Substitutions in a minibinder against ribosomal protein uL23

The target is large ribosomal subunit protein uL23.

Target sequence: MKAYDIIVSPMLTEKTNTQRESINVYVFKVNKRANKKEVGAAIKELFNVTPVSCNLLNIKSKAKVVVSRKGYPIGKGKTSSWKKAYVYLKKEDKIDIF

Starting binder sequence: SEIAERARRARTIGEAVETLERMEELYARDAREAKRILWDFVERLVREFSQRELAEIWDRTERAIARAPGEEATKSRFLFLLRNLMMYFIELAQ

Backbone model:
């Protein structure tokens, strides 16, 4: 599973933006099949930072179009559930979302 | 710049894929400039191509970049950005 298949998208809400700015926590939608190790490794590969910790939560009912190798990269995710990852970084580390 | 002009001219799936390959090459050298061009280009791609065509652009771009020389982390980061911009503009168009 590629790093960008594990880390699906950043969550950019007012709440998550505040958490990022105040306590350096980044929130992502992640593949529901991913575990903490895979999320940490993917963050390191994509953003060249090693998280202090990652907390994963299962979330229901927020389907988002997921890009897939099955020849339909803008197709729907197959599930009604997904995972939210809270990625905690050291003070000196940052992720340039965009 | 040459890549920005190529982006403005691209009209076919093949031209879009080639342009995205050139943007990944630029991204490895100058991520800020590549991101600026990519934002405008993906917004246009989503506007001008069907979902099936966007799927084909993604598949071919992913394969082409995977085969190209370059650092794997840079490729992964670019493809992450590309997919997220595509998803963002698709959602916005609804």
């Amino acid at each position: 599973m590629k790093a960008y298949d594990i880390i699906v998208s950043p969550m950019l809400t007012e709440k998550t933006n505040t958490q990022r700015e105040s306590i350096n926590v980044y929130v992502f939608k992640v593949n529901k099949r991913a575990n903490k190790k895979e999320v940490g490794a993917a963050i390191k590969e994509l953003f060249n930072v090693t998280p202090v910790s990652c907390n994963l939560l299962n979330i229901k009912s927020k389907a988002k179009v997921v890009v897939s190798r099955k020849g339909y990269p803008i197709g729907k995710g197959k599930t009604s559930s997904w995972k939210k990852a809270y990625v905690y970084l050291k003070k000196e580390d940052k992720i340039d979302i965009f | 710049s040459e890549i920005a002009e190529r982006a403005r001219r691209a009209r076919t799936i093949g031209e879009a894929v080639e342009t995205l390959e050139r943007m990944e090459e630029l991204y490895a050298r100058d991520a800020r400039e590549a991101k600026r061009i990519l934002w405008d280009f993906v917004e246009r791609l989503v506007r001008e191509f069907s979902q099936r065509e966007l799927a084909e652009i993604w598949d071919r771009t992913e394969r082409a970049i995977a085969r190209a020389p370059g650092e794997e982390a840079t490729k992964s980061r670019f493809l992450f950005l590309l997919r997220n911009l595509m998803m963002y503009f698709i959602e916005l168009a609804q």

All structures and outcomes described here are computed predictions, not measurements.

(1) The binder variant K35L+S76H+R77V is predicted to be very damaging. In the starting design, K35 on helix 3 forms a salt bridge with target D96, while on helix 5, S76 hydrogen-bonds to target E45 and R77 rests against target L46. Leucine cannot form that bridge, and valine has much less reach than arginine. The variant cannot be placed reliably on the target, so the starting design remains the parent.

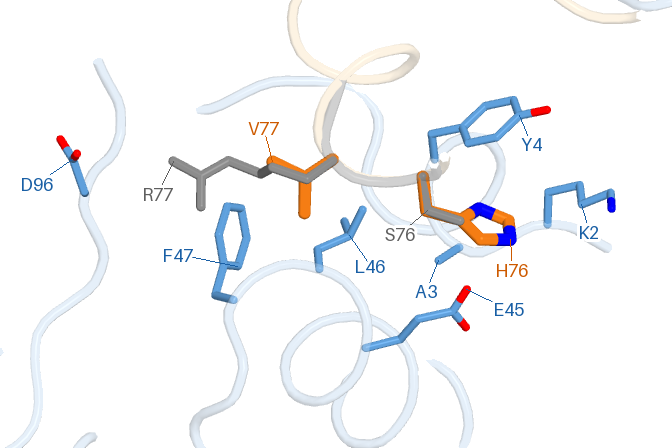
R77V and S76H overlaid on the parent's pose near target E45 and L46, with old side chains gray, new ones orange and target residues blue. Here and below, any dashes link polar atoms that lie close in one sampled model; only those that persist from model to model count as bonds in the text.

(2) R77E+F80W+N84R is computed to be unfavorable. In the parent, F80 on helix 5 sits among target Y4, I7, L46 and F47, and N84 hydrogen-bonds to the backbone of target V8. Tryptophan may crowd this hydrophobic patch, but the other substitutions both alter charge, and no dependable model of the complex separates their effects.

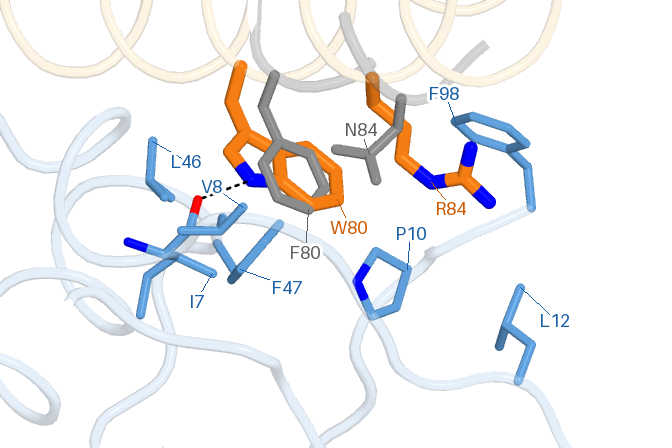
F80W and N84R with target I7, V8, L46 and F47.

(3) With R83K, predicted binding is improved. The arginine on helix 5 lies against target Y4 and hydrogen-bonds to the target backbone at Y4 and I7; lysine instead forms a salt bridge with target D5. The binder shifts, losing the packing of A55 on target Y72 and of L85 on target F98. The shorter cation may fit better beside the aspartate, and this variant becomes the parent.

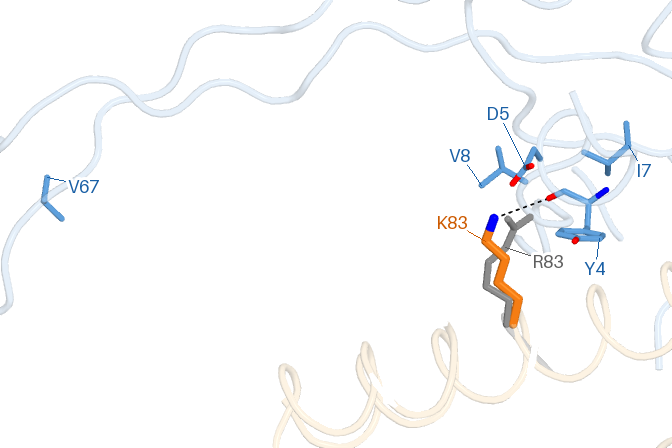
R83K with target Y4, D5 and I7.

(4) A73H+L79V+F80L is expected to hurt considerably. In the parent, A73 only grazes target E45, whereas L79 contacts target Y4 and F80 occupies the hydrophobic patch. Shrinking both nonpolar side chains plausibly leaves gaps, although the variant's placement is too uncertain to show this.

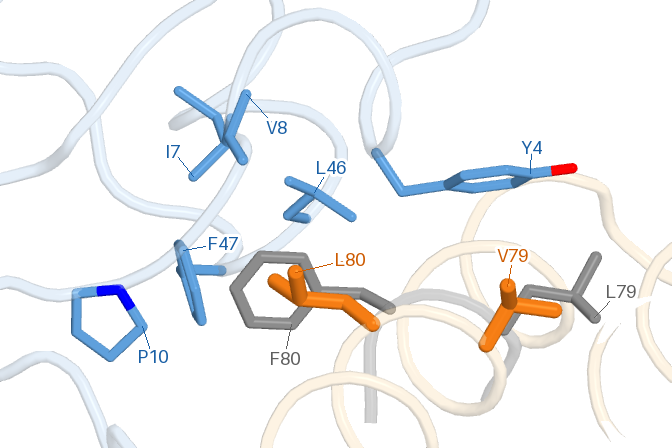
F80L and L79V with target Y4, I7, L46 and F47.

(5) With R77H, predicted affinity decreases. The parent's R77 lies along target L46 and hydrogen-bonds to the target backbone at E45 and L46. The new contacts are unresolved, but histidine, shorter and mostly neutral, probably cannot reach the same carbonyls.

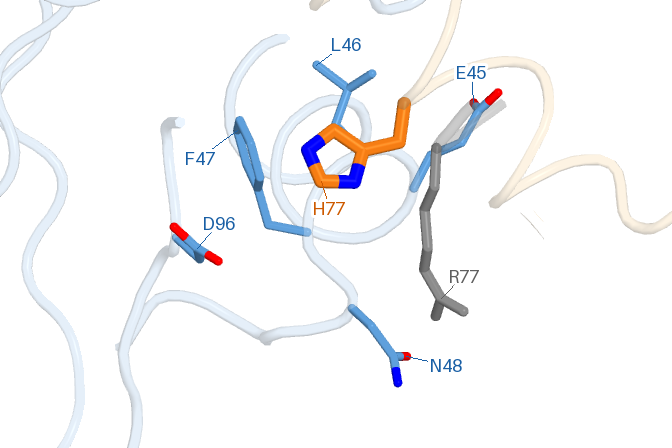
R77H with target E45, L46 and F47.

(6) L79W is computed to be strongly unfavorable. Binder L79 nestles against target Y4, and no reliable complex emerges with tryptophan in its place. Both residues are hydrophobic, which suggests a problem of size or shape.

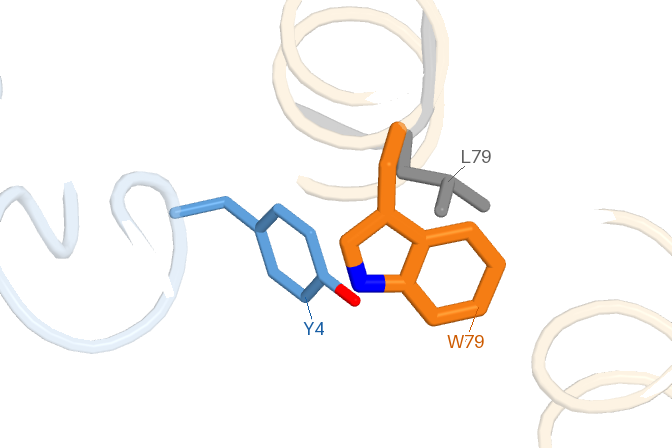
L79W overlaid on the parent's pose beside target Y4.

(7) W58M is predicted to be very damaging. The parent's W58 meets target Y4 from helix 4. Methionine is nonpolar but flexible, and may be a poor replacement for the broad, rigid indole; where it would sit is unclear.

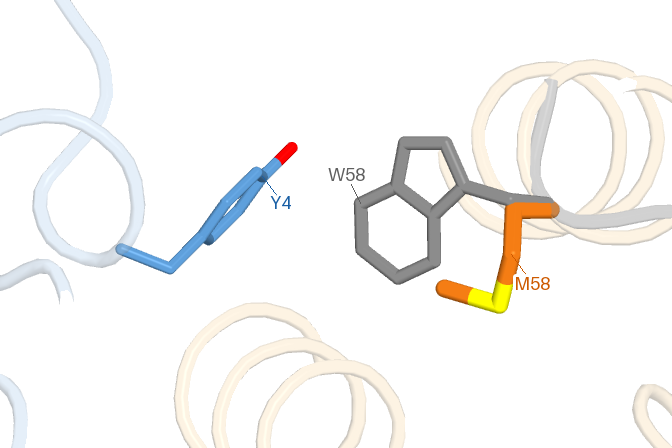
W58M overlaid on the parent's pose beside target Y4.

(8) With W58K, predicted binding is sharply reduced. Lysine removes the aromatic surface next to target Y4 and brings a charge that would be costly to bury. This explanation rests on chemistry, since the binding geometry is again uncertain.

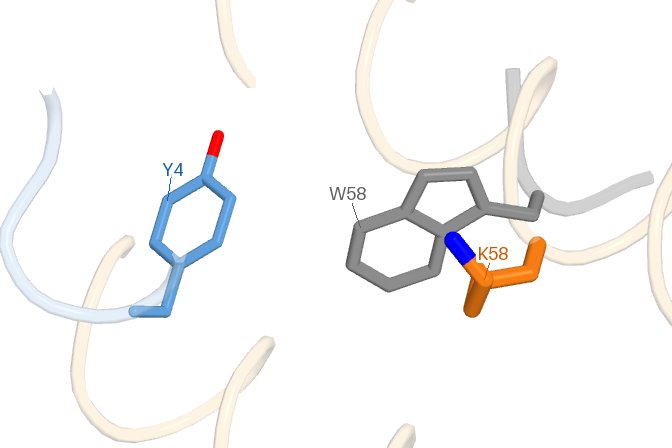
W58K beside target Y4.

(9) E18R+E48S+W58Y is expected to hurt substantially. Binder E18 on helix 2 and E48 on helix 3 have no consistent contact with the target, so suspicion falls on the smaller, more polar ring at position 58. That fits the preceding variants, but W58Y is not isolated and no trustworthy pose is obtained.

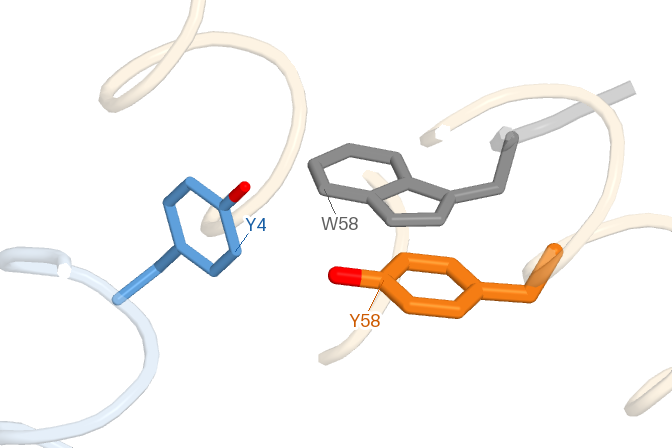
W58Y beside target Y4.

(10) W58F+L81I+K83R is computed to be unfavorable. F58 still contacts target Y4, but I81 loses the leucine's contact with target F98. R83 keeps the salt bridge to target D5 and adds a hydrogen bond to the backbone of target Y4. Elsewhere, binder E62 gains a salt bridge with target K2, and R77 loses its bond to the backbone of target E45. The new polar contacts apparently do not offset the losses.

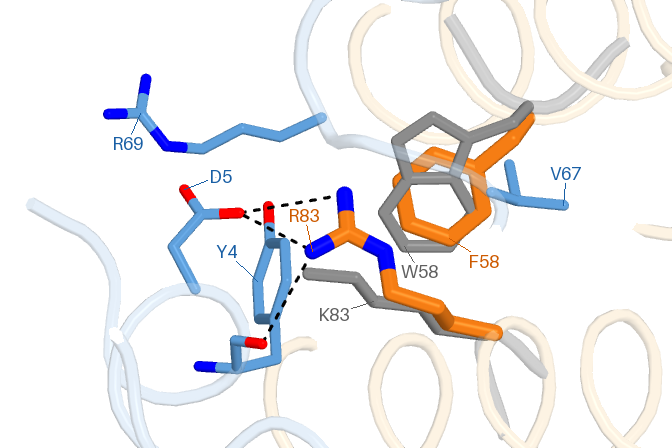
K83R and W58F near target Y4 and D5, with the parent overlaid on the new pose.

(11) With Q51G+E71S+K83R, predicted affinity decreases. Binder positions 51, on helix 4, and 71, in a loop, lack stable target contacts before and after. R83 pairs with target D5, leans on target Y4 and hydrogen-bonds to the target backbone at Y4 and V8. The binder moves, bringing L85 onto target F98 but taking W58 off target Y4. Arginine reaches target D5 here and in variant 10, so the salt bridge alone seems not to explain lysine's advantage.

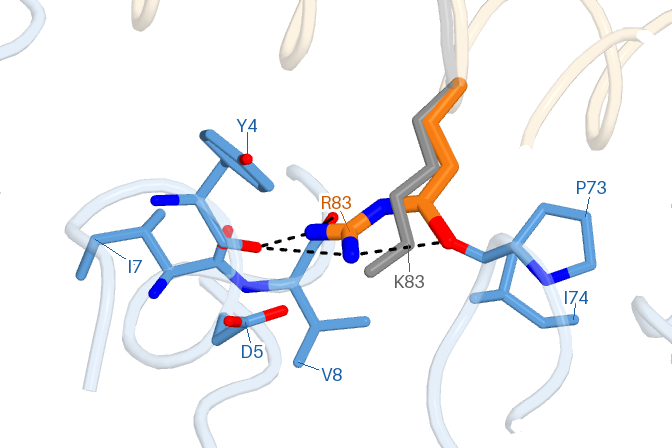
K83R near target Y4, D5 and V8, with the parent overlaid on the new pose.

(12) K83Q is expected to hurt. Neutral glutamine cannot preserve the salt bridge to target D5, and the variant has no well-defined position on the target. Together with the arginine variants, this suggests that both charge and shape matter at binder position 83.

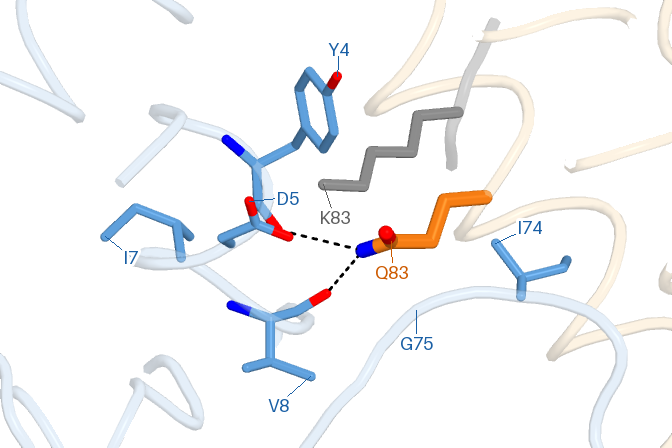
K83Q with target Y4, D5 and I7.

(13) F80L+L81Y+L85K is predicted to be severely damaging. It removes the binder's ring from the hydrophobic patch and puts more polar groups at L81, which rests on target F98, and L85, which only brushes it. Any of these changes could disturb nonpolar packing, and the modelled complex is too uncertain to say which does.

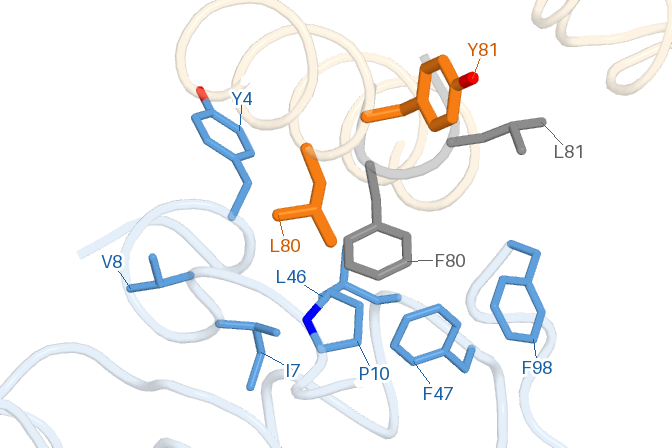
F80L and L81Y with target I7, L46, F47 and F98.

(14) With S76F+F80M+L81M, predicted binding is greatly reduced. Phenylalanine lacks the serine hydroxyl that bonds to target E45, while flexible methionines replace the side chains facing the hydrophobic patch and target F98. No reliable arrangement is found, so the contribution of each is unknown.

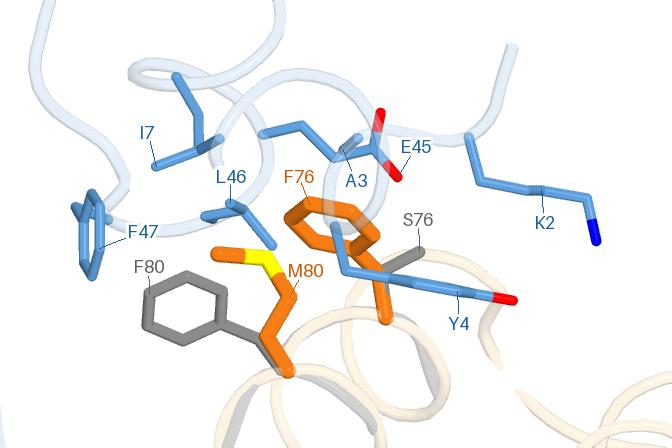
F80M and S76F overlaid on the parent's pose near target Y4, E45, L46 and F47.

(15) T19V+I37L+Y88R is predicted to be advantageous. These binder positions lie on helices 2, 3 and 5, respectively, and none consistently touches the target in either design, so the contacts do not explain the gain. All three substitutions are carried forward with R83K in the new parent.

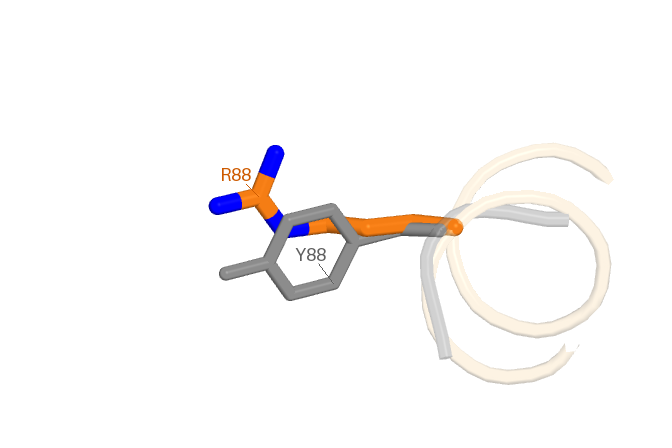
Y88R, with no target residue close enough to be drawn.

(16) N84H is computed to be unfavorable. The parent's N84 hydrogen-bonds to the backbone of target V8, in a strand, and touches target S9 and F98. Histidine trades these interactions for contact with target P10, while binder W39 gains contact with target F98. The missing backbone bond is a likely cause.

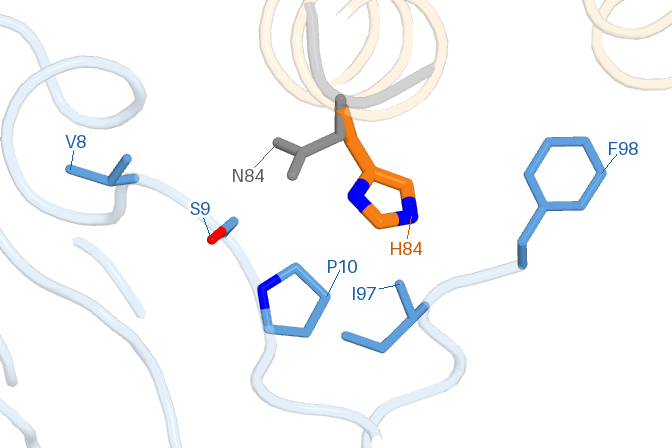
N84H with target V8, S9, P10 and F98.

(17) With K35H+R77K+N84F, predicted affinity decreases steeply. H35 contacts target F98 in place of the salt bridge to target D96. K77 stays against target L46 but lacks the backbone bond, and F84 meets target P10 and L12 with no bond to target V8. The binder also shifts, losing the packing of S76 on target E45 and of L81 on target F98. Added nonpolar contact appears to be a poor exchange for these polar anchors.

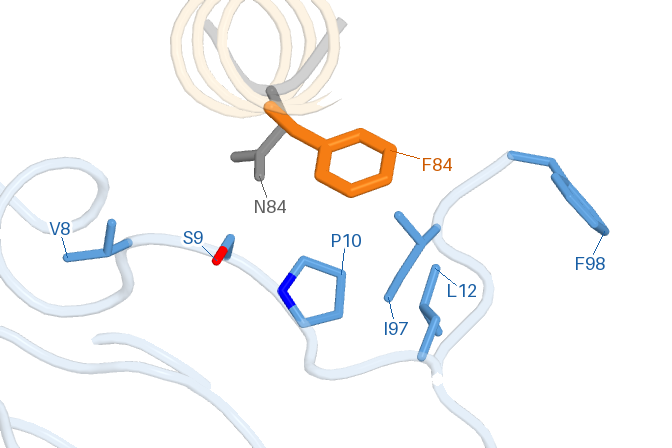
N84F with target V8, P10 and L12.

(18) N84Q is computed to be strongly favorable. Glutamine retains the backbone hydrogen bond to target V8 and the contact with target F98, though not that with target S9. The pose adjusts, and binder K35 loses its salt bridge to target D96. Unlike histidine or phenylalanine, glutamine preserves the amide, and its extra methylene may let helix 5 settle more comfortably against the strand. This variant becomes the parent.

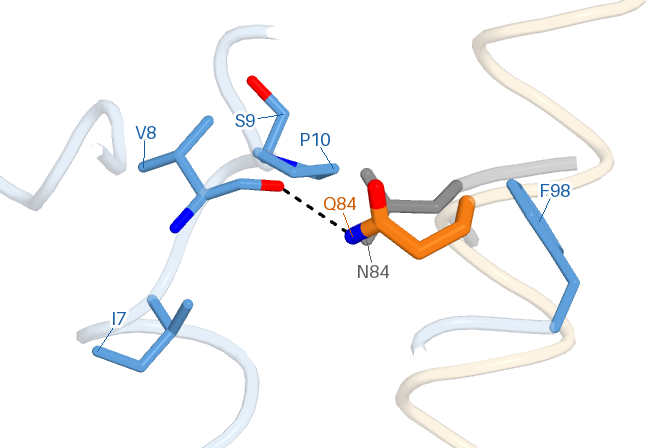
N84Q with target V8, S9 and F98.

(19) E72Q+R77M+F80L is expected to hurt greatly. The parent's E72 makes only marginal contact with target E45. Methionine cannot reproduce the bonds from R77 to the target backbone at E45 and L46, and leucine again removes the ring from the hydrophobic patch. These two are the likelier causes, although the variant cannot be positioned with confidence.

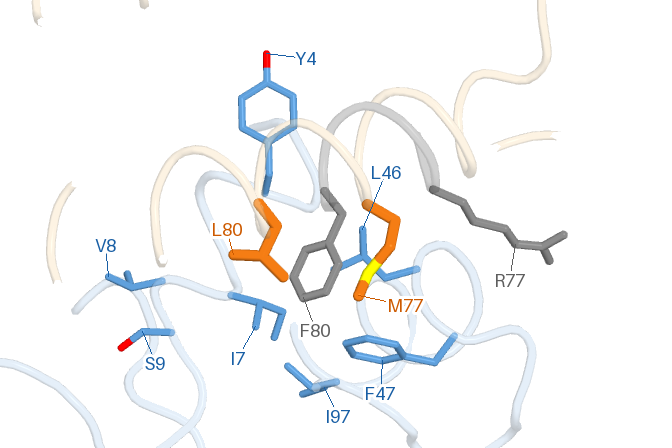
F80L and R77M with target Y4, I7, L46 and F47.

The best design is variant 18, which carries T19V+I37L+R83K+N84Q+Y88R. Its predicted binding is greatly improved over the start, and its interface is modelled with confidence.

Final binder sequence: SEIAERARRARTIGEAVEVLERMEELYARDAREAKRLLWDFVERLVREFSQRELAEIWDRTERAIARAPGEEATKSRFLFLLKQLMMRFIELAQ

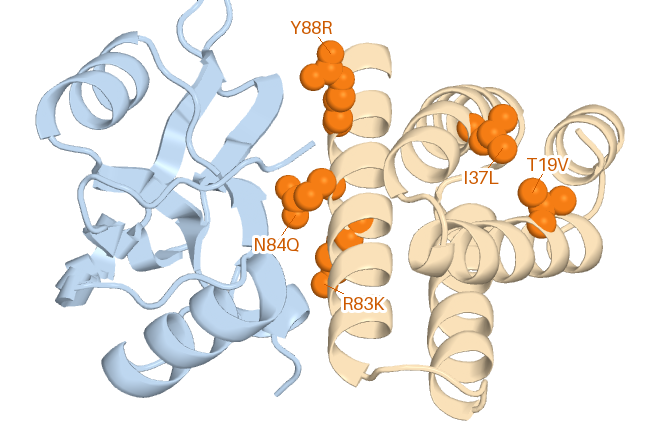
The final complex, with the target pale blue, the binder pale orange and side chains that differ from the start as orange spheres.

The predictions favor a binder that surrounds target Y4 with W58, L79 and F80, with E62 supplying a hydrogen bond. Position 58 does best as tryptophan and position 79 as leucine. Phenylalanine at 80 also covers target I7, L46 and F47; every replacement fares worse, although always alongside other substitutions. Leucines at 81 and 85 extend the nonpolar surface to target F98.

Around this core, the favored polar residues are serine at 76 for target E45, arginine at 77 for the target backbone at E45 and L46, lysine at 83 for target D5, and glutamine at 84 for the backbone of target V8. The salt bridge from binder K35 to target D96 appears dispensable. The predictions argue against shrinking the binder's aromatic residues, putting tryptophan at 79, exchanging the lysine at 83 for arginine or glutamine, and giving up the hydrogen bonds that positions 77 and 84 make to the target backbone.